Client: The target is curli assembly protein CsgC from Salmonella arizonae: ALSNQITFITTQQGDIYTVIPQVILSEPCVCQVQILSVRNGTWGQSHTQQKQTLSLPANQPIELSRLSVNISSEDSVKIILTVSNGQSLHLSQQWPSSAR

The starting antibody Fv, numbered sequentially along each chain, is: VH: EVQLVESGGGLVQPGGSLRLSCAASGFTISDYDMNWVRQAPGKGLEWVGEISIGVPRNTTHYAESVKGRFTISRDDSKNSLYLQMNSLKTEDTAVYYCARSDLDSYSSDWDPRENTPWGQGTTVTVSS VL: DIVMTQTPLSLSVTPGQPASISCKSSQSSDDLLPWLGLNWVLQKPGQSPQRLIYEASRRYSGVPDRFSGSGSGTDFTLKISRVEAEDVGVYYCMQGIFPYTFGQGTKLEIK

The two are predicted to dock like this:
Amino acid sequence: ALSNQITFITTQQGDIYTVIPQVILSEPCVCQVQILSVRNGTWGQSHTQQKQTLSLPANQPIELSRLSVNISSEDSVKIILTVSNGQSLHLSQQWPSSAR
Amino acid sequence: EVQLVESGGGLVQPGGSLRLSCAASGFTISDYDMNWVRQAPGKGLEWVGEISIGVPRNTTHYAESVKGRFTISRDDSKNSLYLQMNSLKTEDTAVYYCARSDLDSYSSDWDPRENTPWGQGTTVTVSS
Amino acid sequence: DIVMTQTPLSLSVTPGQPASISCKSSQSSDDLLPWLGLNWVLQKPGQSPQRLIYEASRRYSGVPDRFSGSGSGTDFTLKISRVEAEDVGVYYCMQGIFPYTFGQGTKLEIK
Repeated sequence: ALSNQITFITTQQGDIYTVIPQVILSEPCVCQVQILSVRNGTWGQSHTQQKQTLSLPANQPIELSRLSVNISSEDSVKIILTVSNGQSLHLSQQWPSSAR
Repeated sequence: EVQLVESGGGLVQPGGSLRLSCAASGFTISDYDMNWVRQAPGKGLEWVGEISIGVPRNTTHYAESVKGRFTISRDDSKNSLYLQMNSLKTEDTAVYYCARSDLDSYSSDWDPRENTPWGQGTTVTVSS
Repeated sequence: DIVMTQTPLSLSVTPGQPASISCKSSQSSDDLLPWLGLNWVLQKPGQSPQRLIYEASRRYSGVPDRFSGSGSGTDFTLKISRVEAEDVGVYYCMQGIFPYTFGQGTKLEIK
């Protein structure tokens, strides 16, 4: 059985990043999935949030909503994904998760 | 074991400059968002700024009170974080701490987020 | 900037009794604070701050279960179910929406 994890598949064309989150759970879950995009620039910070309740099966990677992010040299972006059943299951991961 | 050690504090006159260092061990500093936080004598905590691993990497952000005067950088070869402080004012007098961001750590109820320590702090005194 | 207001600013507690500290934000967000960056830290006398709670209600590794956090919207609470001598210090809440801000602190003392 696979452990609970969040991963991100990333592709880039120029300034546009396409980010596909994947979730693998060891048990099935009717979970709230929340995606927060935080953009920082010289003008300040902005964020967008998506919330969705999903029925996620166990032991297989499930692709979540594709994100397209246009990142210029004047901005930086982080994406934070949370998967929670409101009780004992709570996963959280940032994109990019590490530079390596 | 994760450890952060600040250094470089001292006494400086208003208008002067000082460079603080934060040496990291037990983790690779370039994998995490890093922060500076300060505490004036007898006062509470105040966030100073961050250097981010977002895209693009090494983007920095600052509290309004220090913007334009302070610069955060890091040197991956030395696994160290720096705070360059210019045009210092008496209200910059504080203990300065560095801290690693926890938002980029995996966590769950069975596997709680790693509790990484702040540094011990380094004292900056700005007075004539 | 989001102002975080803590009450009380000072608290004196008999060992073994509960304690409760409130943190209120000046702006409501769509529950981002409990979820993203509402944190609680403790600064014991003469020490650096140490982390207690992240995401409003989740304990960092190694934090005793007598500490619990709750809240949403603008109202957040840190509770200690049974205060021990080692819990003495100043408790701060911190919010994670840029620019990051701390509450003014609540000093906990033992009677």

Consultant: All the structures and binding effects here are computed, and would need confirming by experiment.

Client: The first step is H:V55→P, in heavy-chain CDR-H2. The valine rests against target Y17, I71, W95 and P96, and makes a backbone hydrogen bond to V77. Would this swap hurt the binder's grip?

Consultant: No, predicted binding holds about steady, so the starting design remains the current lead. Proline, lacking a backbone NH, loses that bond but keeps the nonpolar contacts, which may matter more. I write binder residues with H: or L: and target residues bare.

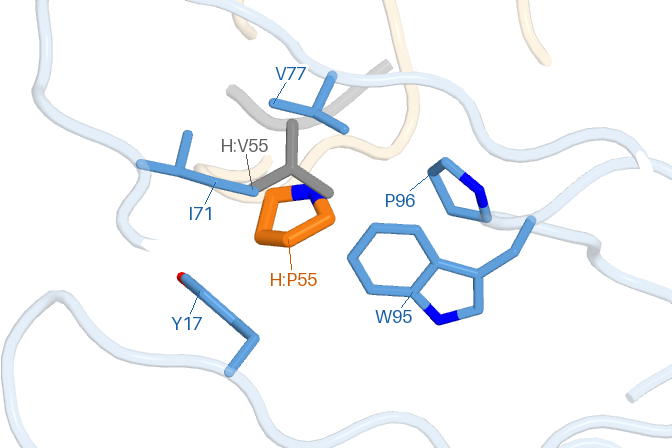
H:V55→P beside Y17, I71, W95 and P96, with the old side chain gray, the new orange and target residues blue. Each close-up shows one of several predicted models, with close polar atoms joined by dashes; a bond that most other predictions lack is treated as absent in the text.

Client: Next come H:D31→S, H:V55→P and H:P56→R. H:D31 touches S98 and pairs with R100, H:V55 sits as before, and H:P56 touches S76. Does this variant bind less or more avidly?

Consultant: More avidly, by prediction, and it becomes the current lead. The binder shifts, H:S31 meets A99, and H:R56 forms a salt bridge with D15 and a hydrogen bond to I71's backbone. That charge pairing plausibly helps, though this step doesn't isolate it.

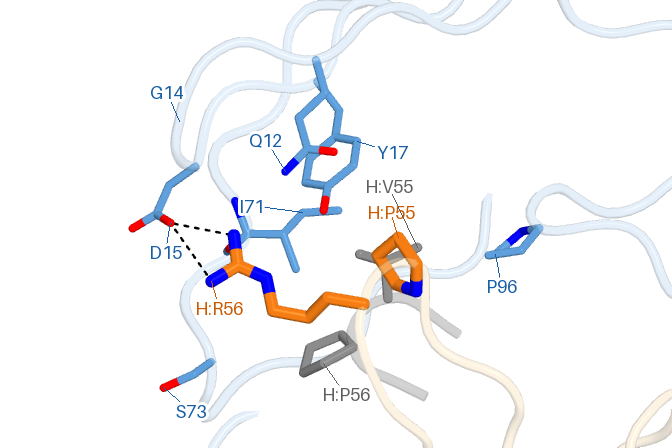
H:V55→P and H:P56→R near D15, Y17, I71 and P96.

Client: H:P55 touches Y17, W95 and P96, H:R56 holds D15 and I71, and H:L103 in CDR-H3 meets Q94. Is combining H:P55→V, H:R56→P and H:L103→P harmful or helpful?

Consultant: Very harmful, as modelled, so the current lead stays. No reliable pose emerges to explain it; losing the arginine or constraining CDR-H3 with proline could contribute.

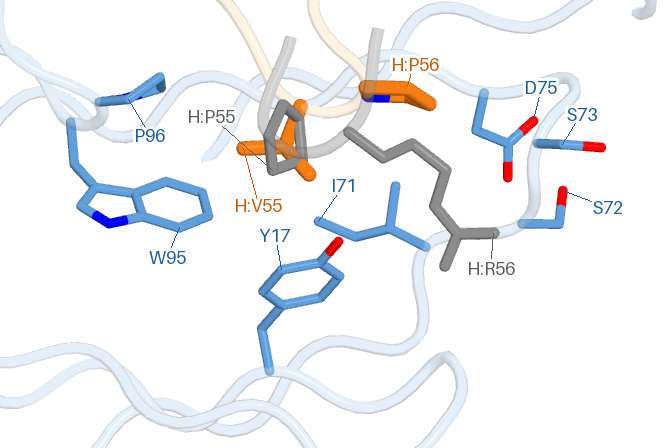
H:P55→V and H:R56→P near Y17, I71 and W95.

Client: In light-chain CDR-L1, L:W35 lies against Q34 and T82. If we make L:W35→I, do we lose affinity?

Consultant: No, we gain predicted affinity, and keep the swap. Isoleucine makes no lasting contact, but L:L32 now reaches Q34. Removing the bulky ring may let the loop settle better.

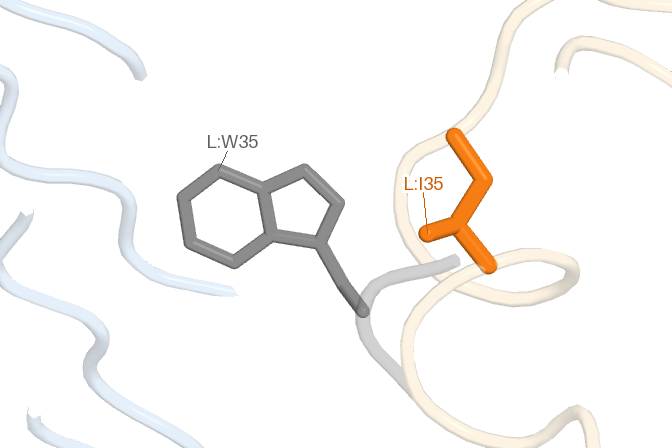
L:W35→I, with the old binder overlaid on the new pose.

Client: H:D33 pairs with K78 and hydrogen-bonds Q94, H:D109 touches S88, and L:D30 grazes Q49. What is your verdict on H:D33→Q, H:D109→N and L:D30→Q: help, hindrance or neither?

Consultant: A predicted hindrance, so they are dropped. H:N109 adds a backbone bond to S88, L:Q30 has no stable contact, and H:Q33 only hydrogen-bonds K78 and Q94. The lost salt bridge is a suspect, but three charges vanish together.

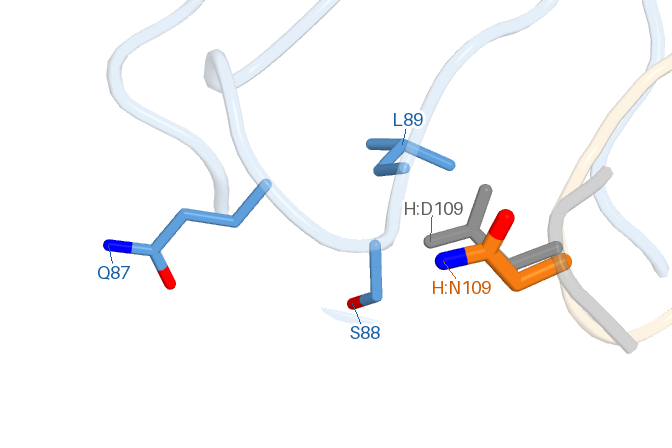
H:D109→N beside Q87, S88 and L89.

Client: H:S105 brushes S92 and Q93, H:D109 touches S88, and H:E114 has no regular partner. Would H:S105→T, H:D109→S and H:E114→Q, all in CDR-H3, hurt the grip?

Consultant: Yes, they are expected to weaken binding, and aren't kept. H:S109 gains a hydrogen bond to S88's backbone while the other two change little, so the contacts don't explain the loss.

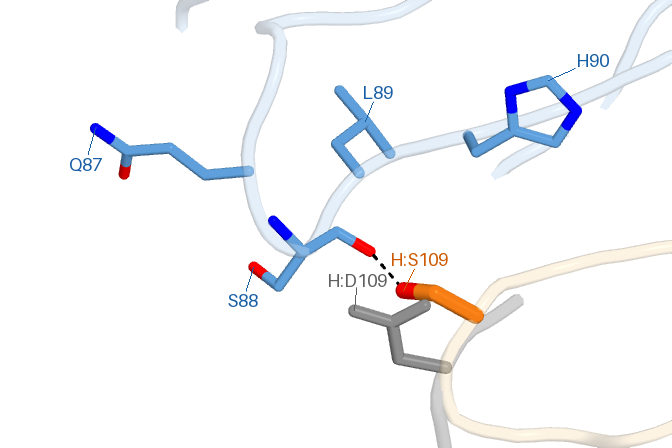
H:D109→S beside S88, L89 and H90.

Client: With only H:D109→Q, at that same S88 contact, does the variant bind less or more avidly?

Consultant: About equally avidly, as computed, so the current lead stands. Glutamine hydrogen-bonds N4 and S26 and touches L89, perhaps offsetting losses elsewhere, such as H:R56's bond to Y17.

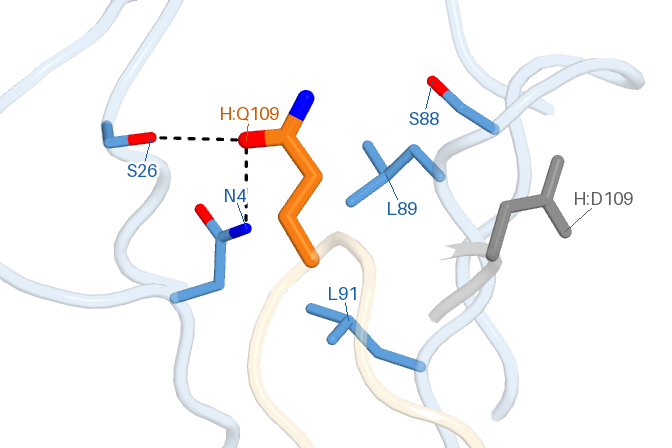
H:D109→Q near N4, S26 and S88, with the old binder overlaid on the new pose.

Client: H:L103 grazes Q93 and Q94, H:W110 grazes N4 and S88, and L:I35 has no lasting contact. Are H:L103→F, H:W110→D and L:I35→K together harmful or helpful?

Consultant: Helpful in the prediction, and all three carry forward. H:F103 presses against I80 and Q94, while H:D110 and L:K35 find no stable partner. The ring may fill space better, and charged side chains may suit positions facing water.

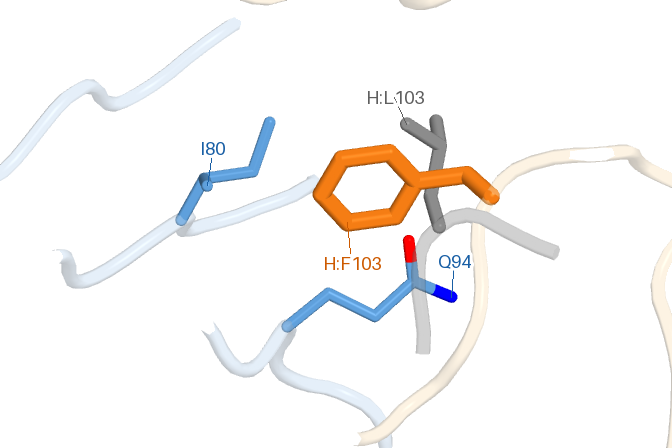
H:L103→F beside I80 and Q94.

Client: L:L33 in CDR-L1 rests on target L36 and H47. If we make L:L33→E, do we lose affinity?

Consultant: No, modelled affinity is roughly kept, and the current lead is unchanged. Glutamate hydrogen-bonds Q49 instead, apparently an even trade of packing for polar contacts.

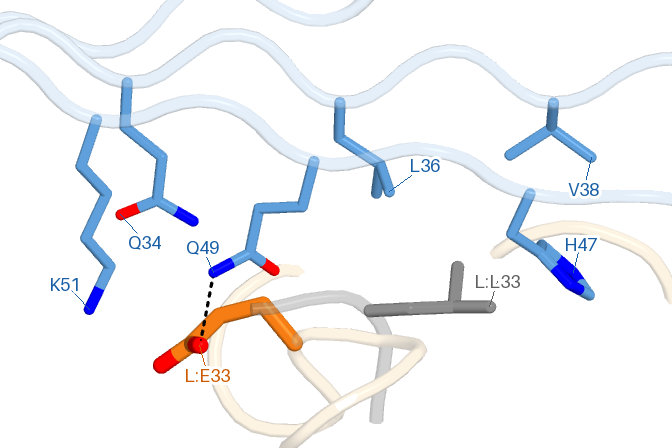
L:L33→E near target L36, H47 and Q49.

Client: H:R56 now pairs with D15 and bonds to G14's backbone. Your verdict on H:R56→P alone?

Consultant: Probably a hindrance, as predicted, so arginine stays. Proline touches I71, S72 and S73 but cannot pair with D15, which suggests that a long, positive side chain is useful here.

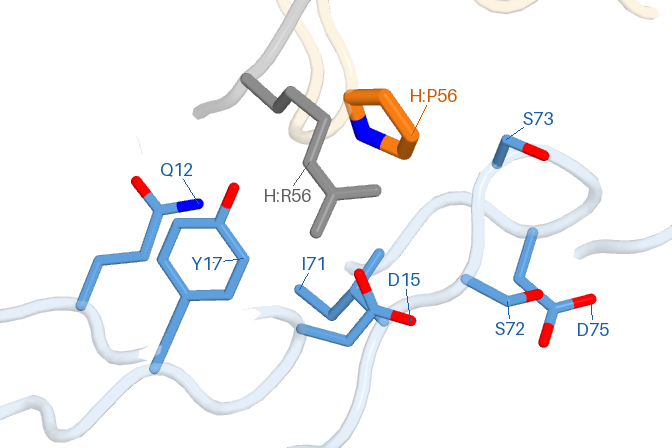
H:R56→P near D15, I71, S72 and S73.

Client: H:S107 skims H90, L91 and S92, L:D30 skims Q49, and L:F98 in CDR-L3 contacts V38. Would H:S107→Y, L:D30→T and L:F98→Y hurt the grip?

Consultant: No, computed binding holds about steady, and the current lead stays. H:Y107 reaches N4 and L89, L:T30 meets Q49, and L:Y98 hydrogen-bonds N40 and Q45. Other contacts disappear, possibly cancelling those gains.

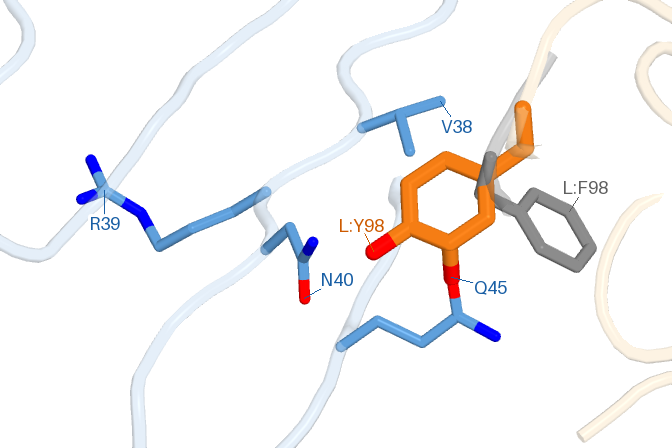
L:F98→Y beside V38, N40 and Q45.

Client: H:Y106 in CDR-H3 leans on N4 and L91. Does the H:Y106→E variant bind less or more avidly?

Consultant: Far more avidly, by prediction, making it the current lead. Glutamate has no persistent target contact, and H:F103's new contact with Q93 hardly explains so large a gain. Perhaps the loop sits better without the tyrosine ring.

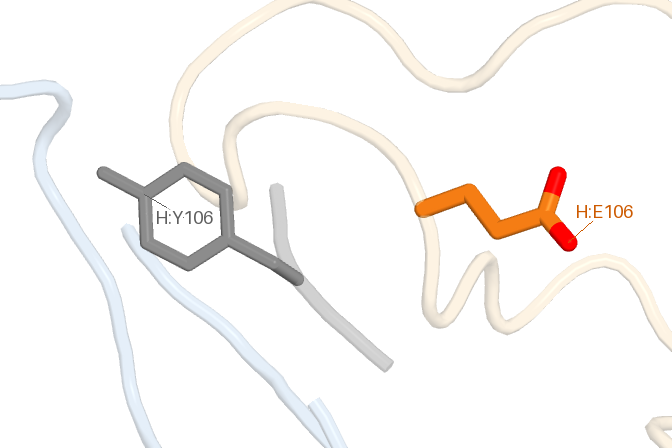
H:Y106→E, with the old binder overlaid on the new pose.

Client: H:R57 in CDR-H2 hydrogen-bonds S73's backbone. Is H:R57→Y harmful or helpful?

Consultant: Neither; it is modelled as roughly neutral and isn't adopted. Tyrosine makes no lasting contact, so that bond seems dispensable, or is offset by H:S30 reaching R100.

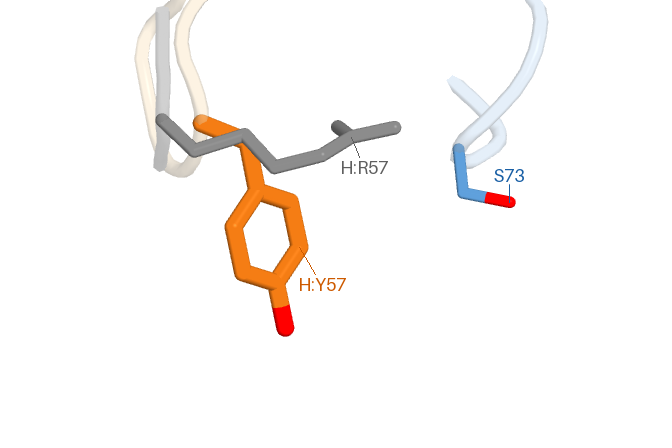
H:R57→Y beside S73.

Client: H:S52 brushes K78, H:F103 covers I80, S92, Q93 and Q94, and L:R58 in CDR-L2 touches H90. If we make H:S52→V, H:F103→L and L:R58→Y, do we lose affinity?

Consultant: Yes, predicted affinity falls sharply, and none is kept. H:V52 meets K78 and L:Y58 hydrogen-bonds H90, but the binder shifts, H:L103 makes only glancing contact, and the H:E50–K78 and H:D33–Q94 links break. Looser packing and crowding around K78 could both contribute.

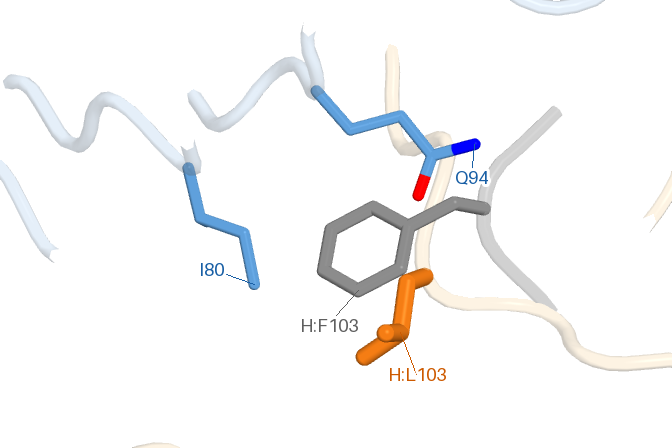
H:F103→L near I80 and Q94, with the old binder overlaid on the new pose.

Client: H:E50 pairs with K78, H:G54 grazes P96, and H:D110 now hydrogen-bonds N4 and touches L91. Your verdict on H:E50→D, H:G54→F and H:D110→Y?

Consultant: A large predicted hindrance, so the current lead stands. With no trustworthy pose, reasons are guesses: the shorter acid may miss K78, or the new rings may not fit.

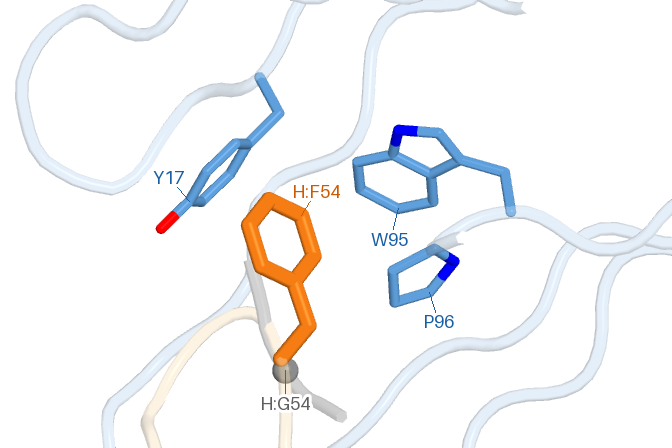
H:G54→F near Y17, W95 and P96.

Client: And H:F103→L alone, where the ring lies on I80, S92, Q93 and Q94? Would that hurt the grip?

Consultant: Yes, it weakens computed binding, so phenylalanine stays. Leucine touches the same four residues, though L:E55 loses its bond to S92. The broad, flat ring probably covers these strands better.

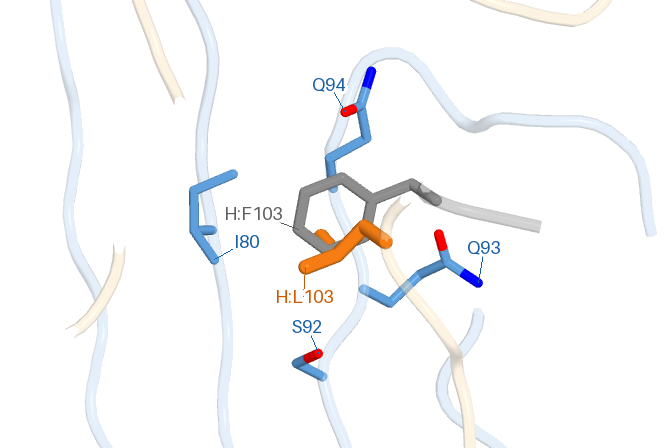
H:F103→L beside I80, S92, Q93 and Q94.

Client: Which design comes out best overall?

Consultant: The one from the H:Y106→E step, predicted to bind far better than the start. It also carries H:D31→S, H:V55→P, H:P56→R, H:L103→F, H:W110→D and L:W35→K: VH: EVQLVESGGGLVQPGGSLRLSCAASGFTISSYDMNWVRQAPGKGLEWVGEISIGPRRNTTHYAESVKGRFTISRDDSKNSLYLQMNSLKTEDTAVYYCARSDFDSESSDDDPRENTPWGQGTTVTVSS VL: DIVMTQTPLSLSVTPGQPASISCKSSQSSDDLLPKLGLNWVLQKPGQSPQRLIYEASRRYSGVPDRFSGSGSGTDFTLKISRVEAEDVGVYYCMQGIFPYTFGQGTKLEIK

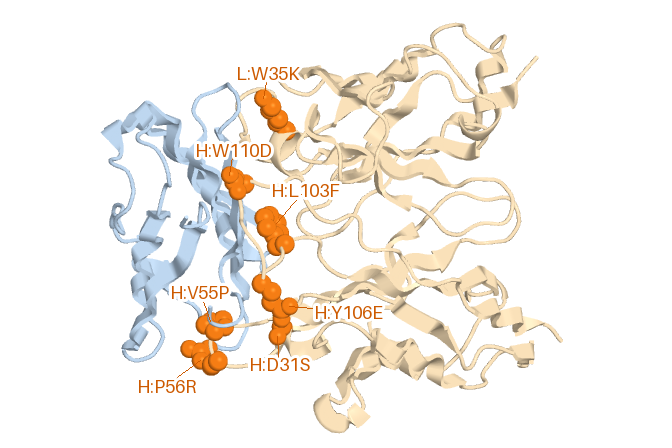
The final complex, with the target pale blue, the binder pale orange and changed side chains as orange spheres.

Client: So what does this target want from a binder?

Consultant: The predictions favor an aromatic ring at H:103 over I80 and Q94, and probably arginine at H:56 facing D15. They also seem to favor the acids H:D33 and H:E50 around K78, though neither is tested alone. Either valine or proline at H:55 suits the patch at Y17 and W95. In the final model, H:D109 and H:D110 hydrogen-bond around N4, while CDR-L1 leucines cover target Q34 and L36.

Bulk isn't favored everywhere: glutamate beats tyrosine at H:106 and isoleucine beats tryptophan at L:35, where lysine also appears acceptable, all without steady target contact. On the weaker evidence of combined swaps, the predictions argue against stripping several acids at once, disturbing the residues around K78, and placing proline at H:103 or a large ring at H:54.